The target is CD-NTase-associated protein 12/Pycsar effector protein TIR domain-containing protein, from Bacteroidota.

Target sequence: MSKYRQYYDEEEDENVDFTVFLIHGRSQEVHKIERFIKDELLFNAVLLQNSFSGKNIIDKFKDEIWYNASCAVAIMSPDDKLDNGNYRARQNVFYELGYCSGVFESYYDEDLENEPVIIIKEKSIDFQDVSDLLGVEYLSYTNGCIESTFIHLRKALNNLYEELGGEEEVE

Starting minibinder sequence: SALRNRFEILIEMGREFLEAGREEDIERIVMIYQATSKLLNRFERTSSNTEAIERMKRKHEEFRERLDELVERFE

Computed backbone of the complex, before any changes:
């Protein structure tokens, strides 16, 4: 039997039909977000590890965004120290954030009330070097305490899940 | 709706890959099939538009048949 037939012949879990792609840098707190989304919200979460080669991870990232992810959560952790003493997230986070925003804009014809890319930003991250992100809404946290965002993240993801559903909403 | 819009876009993209018929695209086409299955299942559970549901199901069945043919070509 072809490996391809086995792969797509698997039965789906109808209770898991919303996928959150996690855009992240080096912070291990991303695993707290992943567990929260999977175990508490009961959604799918996709987290790509740094074990892939540069080319392979870019291809996998693009495929996941185009063909699997319903939305994205971008975690801006204090990974790189700036000359001014503030911090910046890894550059891959900004690239992936921009890419996801473009893809979801093309998919979601309608003006969404809920943003399909949710930004979680550590308080020491400086948006000064990315002027197009000045004034963009985000959930803020203190390094080591990302759980403080869970109440708002739950609301944001549940609202988006409902908005991206079919023609009727069930409470 | 967003589900139906995304389903239709993914089906069309998948059809373009199927028409190209390249072995290197099979994994991507499988991802598209799985994604459209999830979107269809959710749309069916949350929509009263039976006519749209039936059209989506037929497109999805046709997509699956073409995917099976492509996979068979490279076995």
């Amino acid at each position: 039997m072809s490996k391809y037939r086995q792969y797509y012949d698997e039965e789906e879990d109808e209770n898991v039909d919303f996928t959150v792609f996690l855009i992240h840098g080096r912070s291990q707190e991303v695993h707290k977000i992943e567990r929260f989304i999977k175990d508490e919200l009961l959604f799918n979460a996709v987290l790509l590890q740094n074990s892939f080669s540069g080319k392979n991870i870019i291809d996998k990232f693009k495929d996941e965004i185009w063909y699997n992810a319903s939305c994205a959560v971008a975690i801006m952790s204090p990974d790189d120290k700036l000359d001014n003493g503030n911090y910046r997230a890894r550059q891959n986070v900004f690239y992936e954030l921009g890419y996801c925003s473009g893809v979801f804009e093309s998919y979601y014809d309608e003006d969404l009330e809920n943003e399909p890319v949710i930004i979680i930003k550590e308080k020491s991250i400086d948006f000064q070097d990315v002027s197009d992100l000045l004034g963009v809404e985000y959930l803020s946290y203190t390094n080591g305490c990302i759980e403080s965002t869970f109440i708002h993240l739950r609301k944001a993801l549940n609202n988006l899940y409902e908005e991206l559903g079919g023609e009727e909403e069930v409470e | 709706s967003a589900l139906r819009n995304r389903f239709e876009i993914l089906i069309e993209m998948g059809r373009e890959f199927l028409e190209a018929g390249r072995e290197e695209d099979i994994e991507r086409i499988v991802m598209i099939y799985q994604a459209t299955s999830k979107l269809l299942n959710r749309f069916e559970r949350t929509s009263s538009n039976t006519e749209a549901i039936e059209r989506m199901k037929r497109k999805h069945e046709e997509f699956r048949e073409r995917l099976d043919e492509l996979v068979e070509r490279f076995e």

All structures and binding outcomes here are computed predictions, not laboratory measurements.

Problem 1. Binder Arg6 hydrogen-bonds to target Tyr108 and the backbones of Ile65, Trp66 and Ala69. Binder Leu3 rests on target Leu164 and Gly165. What is the binding outcome of L3E+R6N+N49Q?

Solution. A large predicted reduction, with no reliable pose. Asparagine is probably too short to replace arginine's bonds, though the other swaps may contribute.

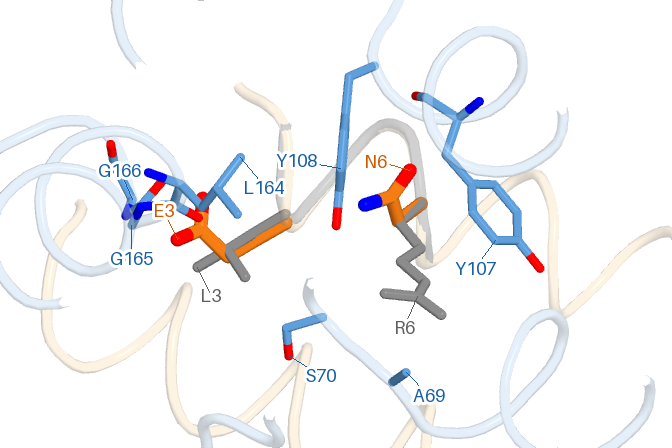
R6N and L3E overlaid on the earlier pose, with old side chains gray, new ones orange, and target residues, including Tyr108 and Leu164, blue. Throughout, dashed lines are the polar contacts of just the one model drawn; the description keeps to bonds found in a majority of the models.

Problem 2. Binder Arg6 also lies against target Tyr107, and binder Glu75 pairs with target Arg5. Would R6I+E72R+E75D raise or lower binding?

Solution. Lower it greatly, the prediction says. No convincing complex emerges, plausibly because isoleucine's side chain cannot donate hydrogen bonds.

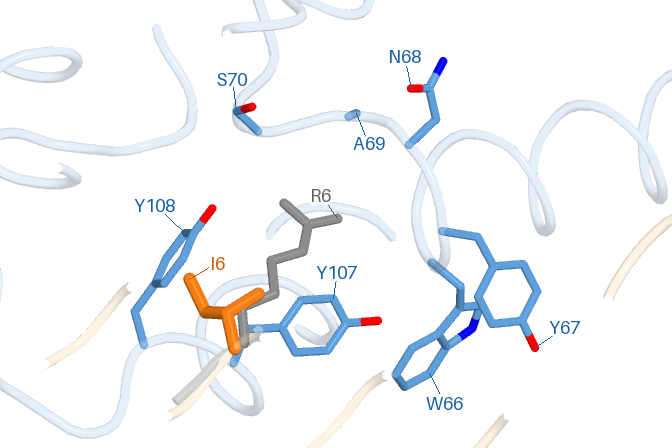
R6I overlaid on the earlier pose, near target Trp66 and Tyr108.

Problem 3. Binder Met31 touches target Asp63 and Tyr67, and binder Thr46 bonds to target Gly166. Does R6F+M31N+T46Y make the binder stick better?

Solution. No, predicted binding is far worse and the placement uncertain. Phenylalanine might suit the nearby tyrosines, but lacks arginine's polar tip.

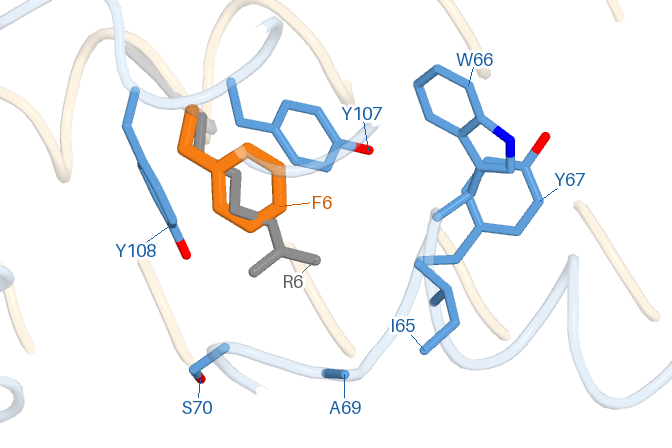
R6F overlaid on the earlier pose, near target Tyr107 and Tyr108.

Problem 4. Binder Ser1 and Glu27 only graze the target, while Glu75 has its salt bridge. Following S1T+E27I+E75P, how does binding compare?

Solution. It is predicted to be comparable, so the starting design stays. Thr1 meets target Glu168 and Ile27 meets target Tyr4 and Tyr7, perhaps offsetting the lost bridge.

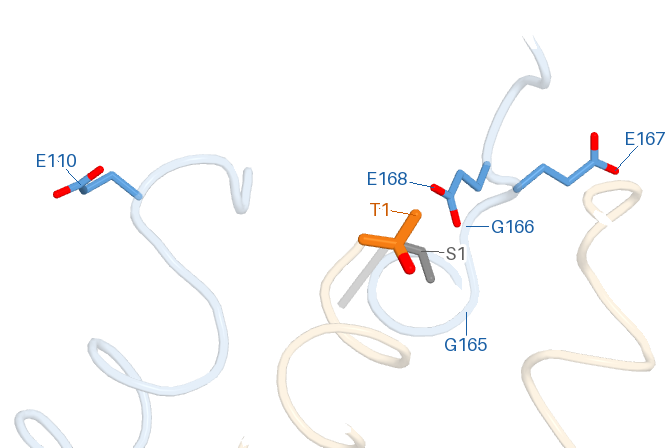
S1T near target Glu167 and Glu168.

Problem 5. Binder Val30 touches target Tyr7 and Tyr8, and binder Phe43 touches target Glu167. What is the outcome of R6S+V30L+F43Y?

Solution. A large reduction in predicted binding, without a dependable pose. Serine can hydrogen-bond, but probably cannot span arginine's partners.

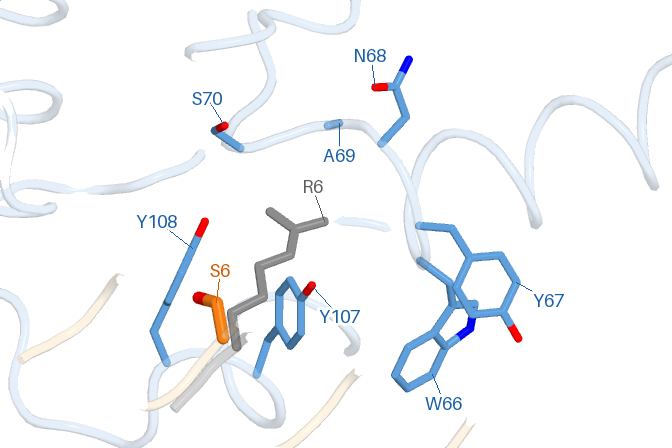
R6S near target Trp66, Ala69 and Tyr108.

Problem 6. Binder Phe43 and Leu67 rest on target Glu167 and Tyr8, respectively. Would N5I+F43H+L67F raise or lower binding?

Solution. It is expected to lower it. The pose is too uncertain for contacts to explain why.

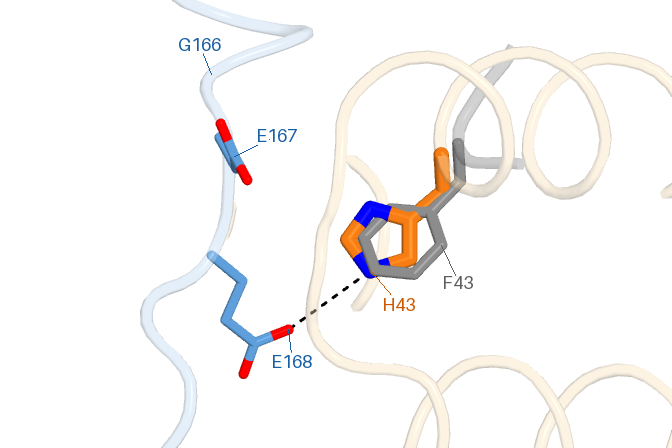
F43H near target Glu167.

Problem 7. Binder Ala2 touches target Tyr108 and Leu164; binder Ile32 and, faintly, Ala35 touch target Tyr67. Does A2S+I32L+A35Y improve binding?

Solution. No, modelled binding is much worse, with no settled placement. Serine may suit the greasy patch poorly, or the new tyrosine may crowd target Tyr67.

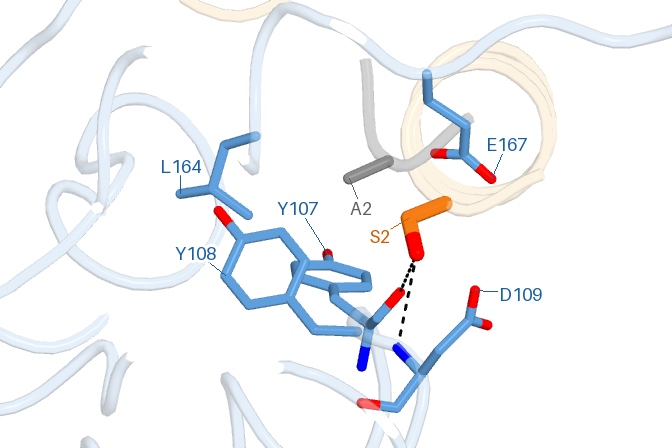
A2S near target Tyr108 and Leu164.

Problem 8. Binder Lys38 brushes target Glu12 and Asp17, and binder Glu72 brushes target Arg5. Following K38E+E72M, how does binding compare?

Solution. It is predicted to be worse. Glu38 stays near target Asp17, suggesting charge repulsion, and binder Tyr33 leaves target Tyr8.

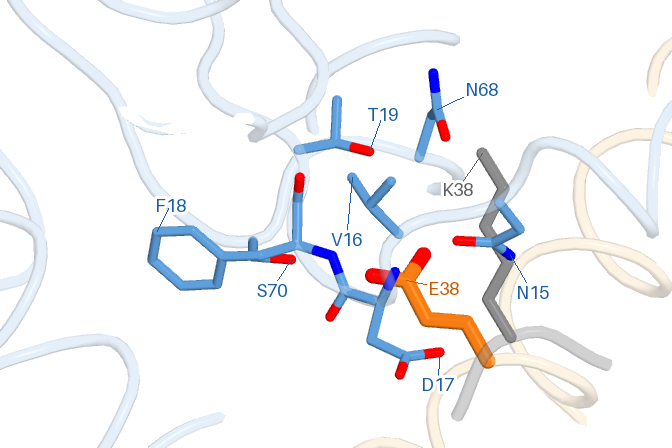
K38E near target Asp17 and Asn68.

Problem 9. Binder Arg42 touches target Asp17 and bonds to the backbone of target Tyr161. What is the outcome of R6Y+N41Y+R42L?

Solution. A steep reduction in computed binding, with no trustworthy pose. Removing both arginines probably costs hydrogen bonds at two separate sites.

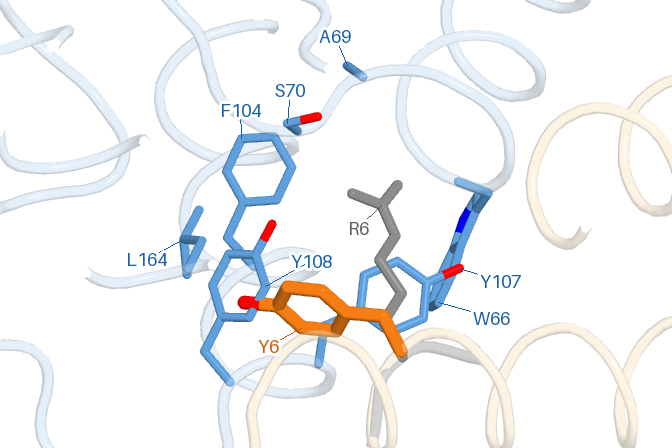
R6Y overlaid on the earlier pose, near target Trp66 and Tyr108.

Problem 10. Binder Met31 lies against target Asp63, binder Gln34 bonds to target Tyr7's backbone, and binder Ser48 skims target Glu167. Would M31Q+Q34N+S48K raise or lower binding?

Solution. Raise it, by prediction, making this the best design so far. Gln31 hydrogen-bonds to target Asp63, Asn34 to the backbones of target Tyr7 and Asp9, and Lys48's backbone to that of target Glu167. Together these seem to outweigh two salt bridges lost elsewhere.

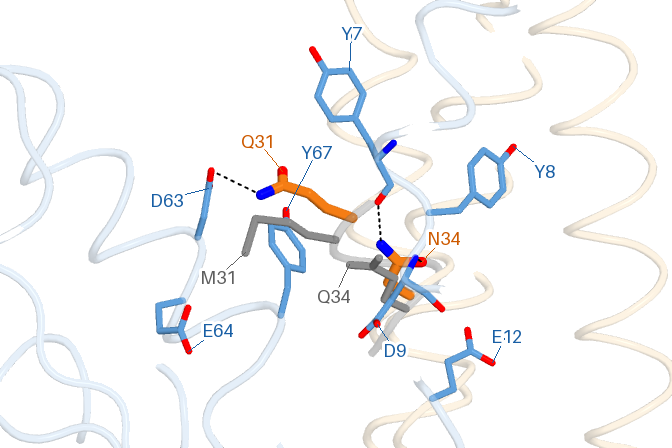
M31Q and Q34N near target Tyr7, Asp9 and Asp63.

Problem 11. Binder Asn5 bonds to target Tyr107's backbone, binder Ile9 touches that tyrosine, and Asn34 holds its backbone partners. Does N5A+I9L+N34M tighten binding?

Solution. No, predicted binding is far weaker. Leu9 keeps its contact and Met34 meets target Tyr8 and Glu12, but both asparagines' hydrogen bonds vanish. Packing apparently cannot replace them.

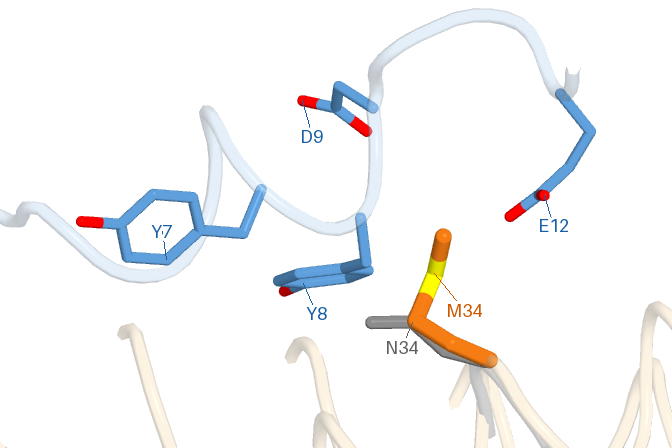
N34M near target Tyr8 and Glu12.

Problem 12. Binder Ala2, Met13 and Glu75 touch target Tyr108, Tyr67 and Ser2, respectively. Following A2F+M13E+E75D, how does the binder compare with the best design so far?

Solution. It is predicted to bind far better, and all three swaps carry forward. Phe2 spreads across target Tyr108, Asp111, Leu112, Glu163 and Leu164. Glu13 hydrogen-bonds to target Trp66 and Tyr67, while Asp75 keeps target Ser2. Both ring burial and the new bonds plausibly help.

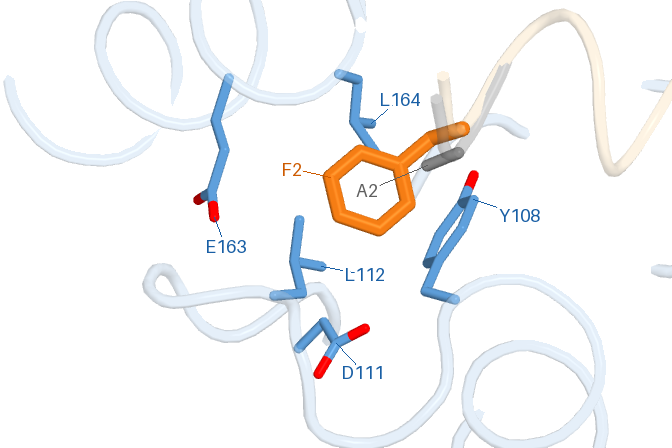
A2F near target Tyr108, Leu112 and Leu164.

Problem 13. Binder Glu27 touches target Tyr7, and binder Arg42 touches target Asp17 and Tyr161. What is the binding outcome of E27M+R42H?

Solution. A predicted improvement, and both swaps are kept. Met27 adds target Tyr4. His42 retains the bond to target Tyr161's backbone and adds Phe18 and Leu164. These largely nonpolar surroundings may prefer uncharged side chains.

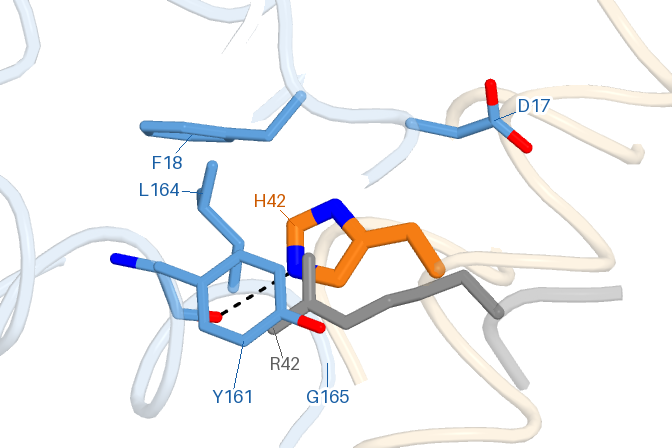
R42H near target Phe18, Tyr161 and Leu164.

Problem 14. Binder Leu3 covers target Leu164 and Gly165, and binder Ile9 touches target Tyr107. Would L3A+I9L raise or lower binding?

Solution. Lower it, as modelled. Leu9 still meets target Tyr107, and Ala3 keeps a backbone bond to target Leu164 but loses the packing, probably through lack of bulk. Binder Asn5 and Asn34 also lose hydrogen bonds.

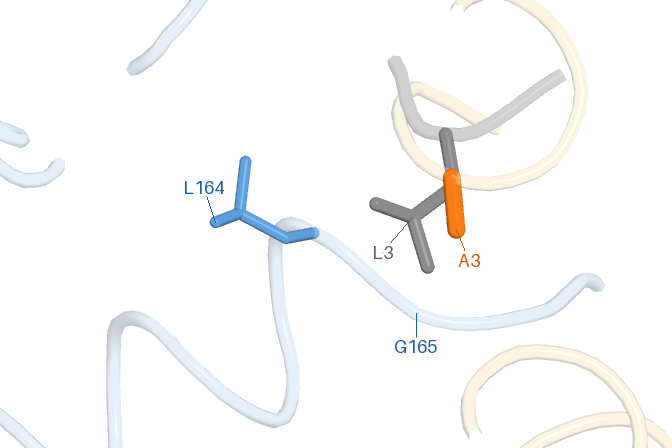
L3A near target Leu164 and Gly165.

Problem 15. Binder Phe2 fills the patch around target Leu112, binder Thr50 bonds to target Glu169, and binder Asp68 pairs with target Arg5. Does F2Y+T50I+D68N strengthen binding?

Solution. No, predicted binding stays roughly level, and the step is not kept. Tyr2 gains a hydrogen bond to target Asp111, Ile50 loses contact, and Asn68 trades the salt bridge for a hydrogen bond. These effects may cancel.

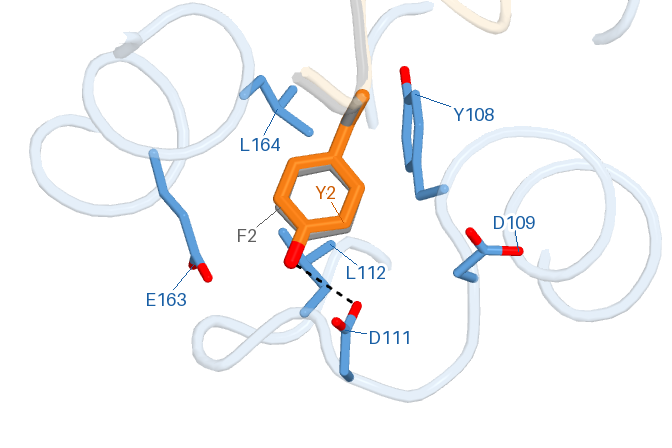
F2Y near target Asp111 and Leu112.

Problem 16. Binder Gln31 touches target Tyr67, while binder His42 and Lys48 bond to the target backbone at Tyr161 and Glu167. Following Q31E+H42F+K48S, how does binding compare?

Solution. It is computed to be worse. Glu31 sits near like-charged target Asp63, Phe42 packs without the hydrogen bond, and Ser48 disengages. Any of these could be responsible.

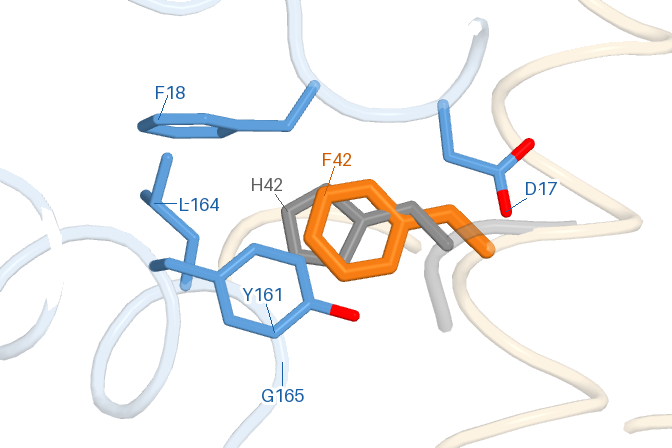
H42F near target Phe18 and Tyr161.

Problem 17. Binder Leu3 and Leu10 touch target Leu164 and Tyr67, respectively, while Glu51 has no steady partner. What is the outcome of L3F+L10F+E51L?

Solution. A large drop in predicted binding. Phe10 adds target Trp66 and Tyr107, but Phe3 loses the backbone bond to target Leu164, and binder Ser1 releases target Glu167. The bulkier rings may displace the first helix.

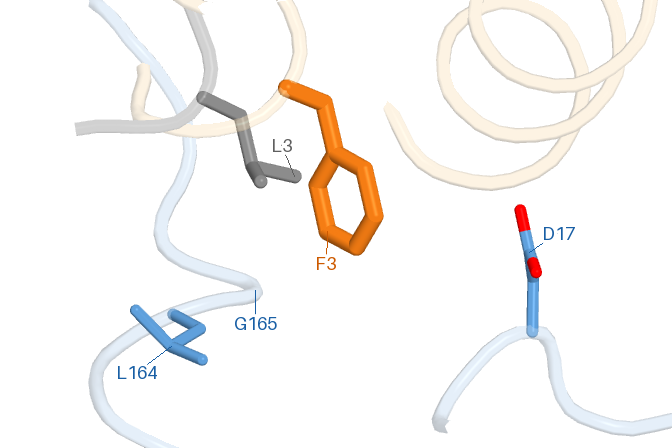
L3F near target Leu164 and Gly165.

Problem 18. Binder Leu3 and His42 both touch target Leu164, and binder Asn49 hydrogen-bonds to target Glu167. Would L3N+H42S+N49K raise or lower binding?

Solution. Lower it sharply, by prediction. Asn3 loses target Gly165, Ser42 merely grazes target Asp17, and Lys49 touches target Glu167 without bonding. The hold on the target's C-terminal region probably loosens.

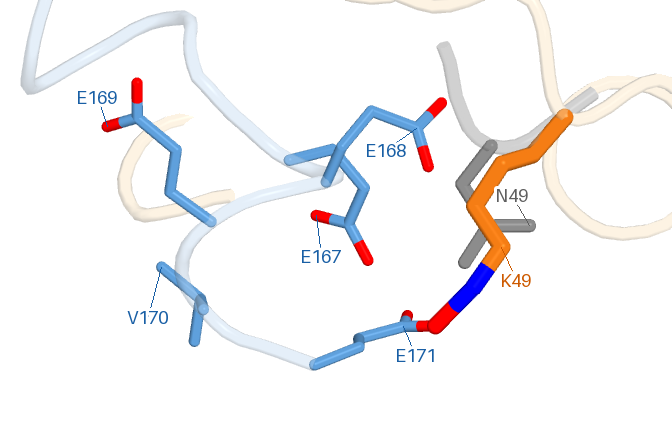
N49K near target Glu167 and Glu169.

The best design overall carries the swaps from steps 10, 12 and 13, and is predicted to bind far better than the start, with a confidently modelled interface.

Final sequence: SFLRNRFEILIEEGREFLEAGREEDIMRIVQIYNATSKLLNHFERTSKNTEAIERMKRKHEEFRERLDELVERFD

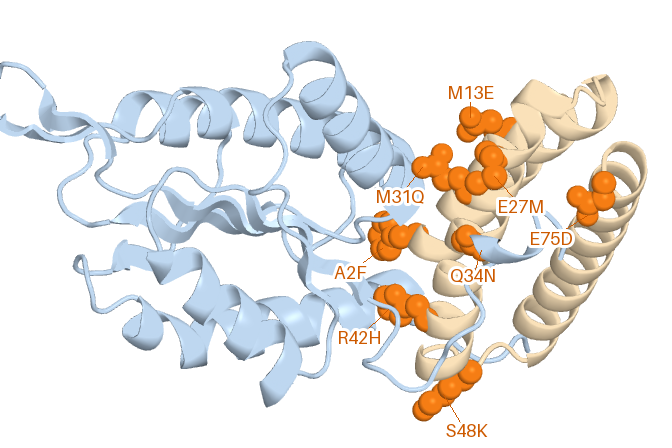
The final complex, with the target pale blue, the binder pale orange and changed side chains as orange spheres.

The predictions favor a binder that covers this target's aromatic and nonpolar patches while hydrogen-bonding to its backbone. Since the swaps come in groups, each position's role is an inference. On the binder's first helix, they favor an aromatic ring at 2, leucine at 3, asparagine at 5, arginine at 6 and glutamate at 13. Along the second helix and following loop, they favor methionine at 27, neutral amides at 31, 34 and 49, lysine at 48, and histidine at 42, which both packs and bonds. They argue against replacing Arg6, shrinking or enlarging Leu3, removing hydrogen-bonding groups at 34 or 42, and placing acids at 31 or 38 beside the target's aspartates.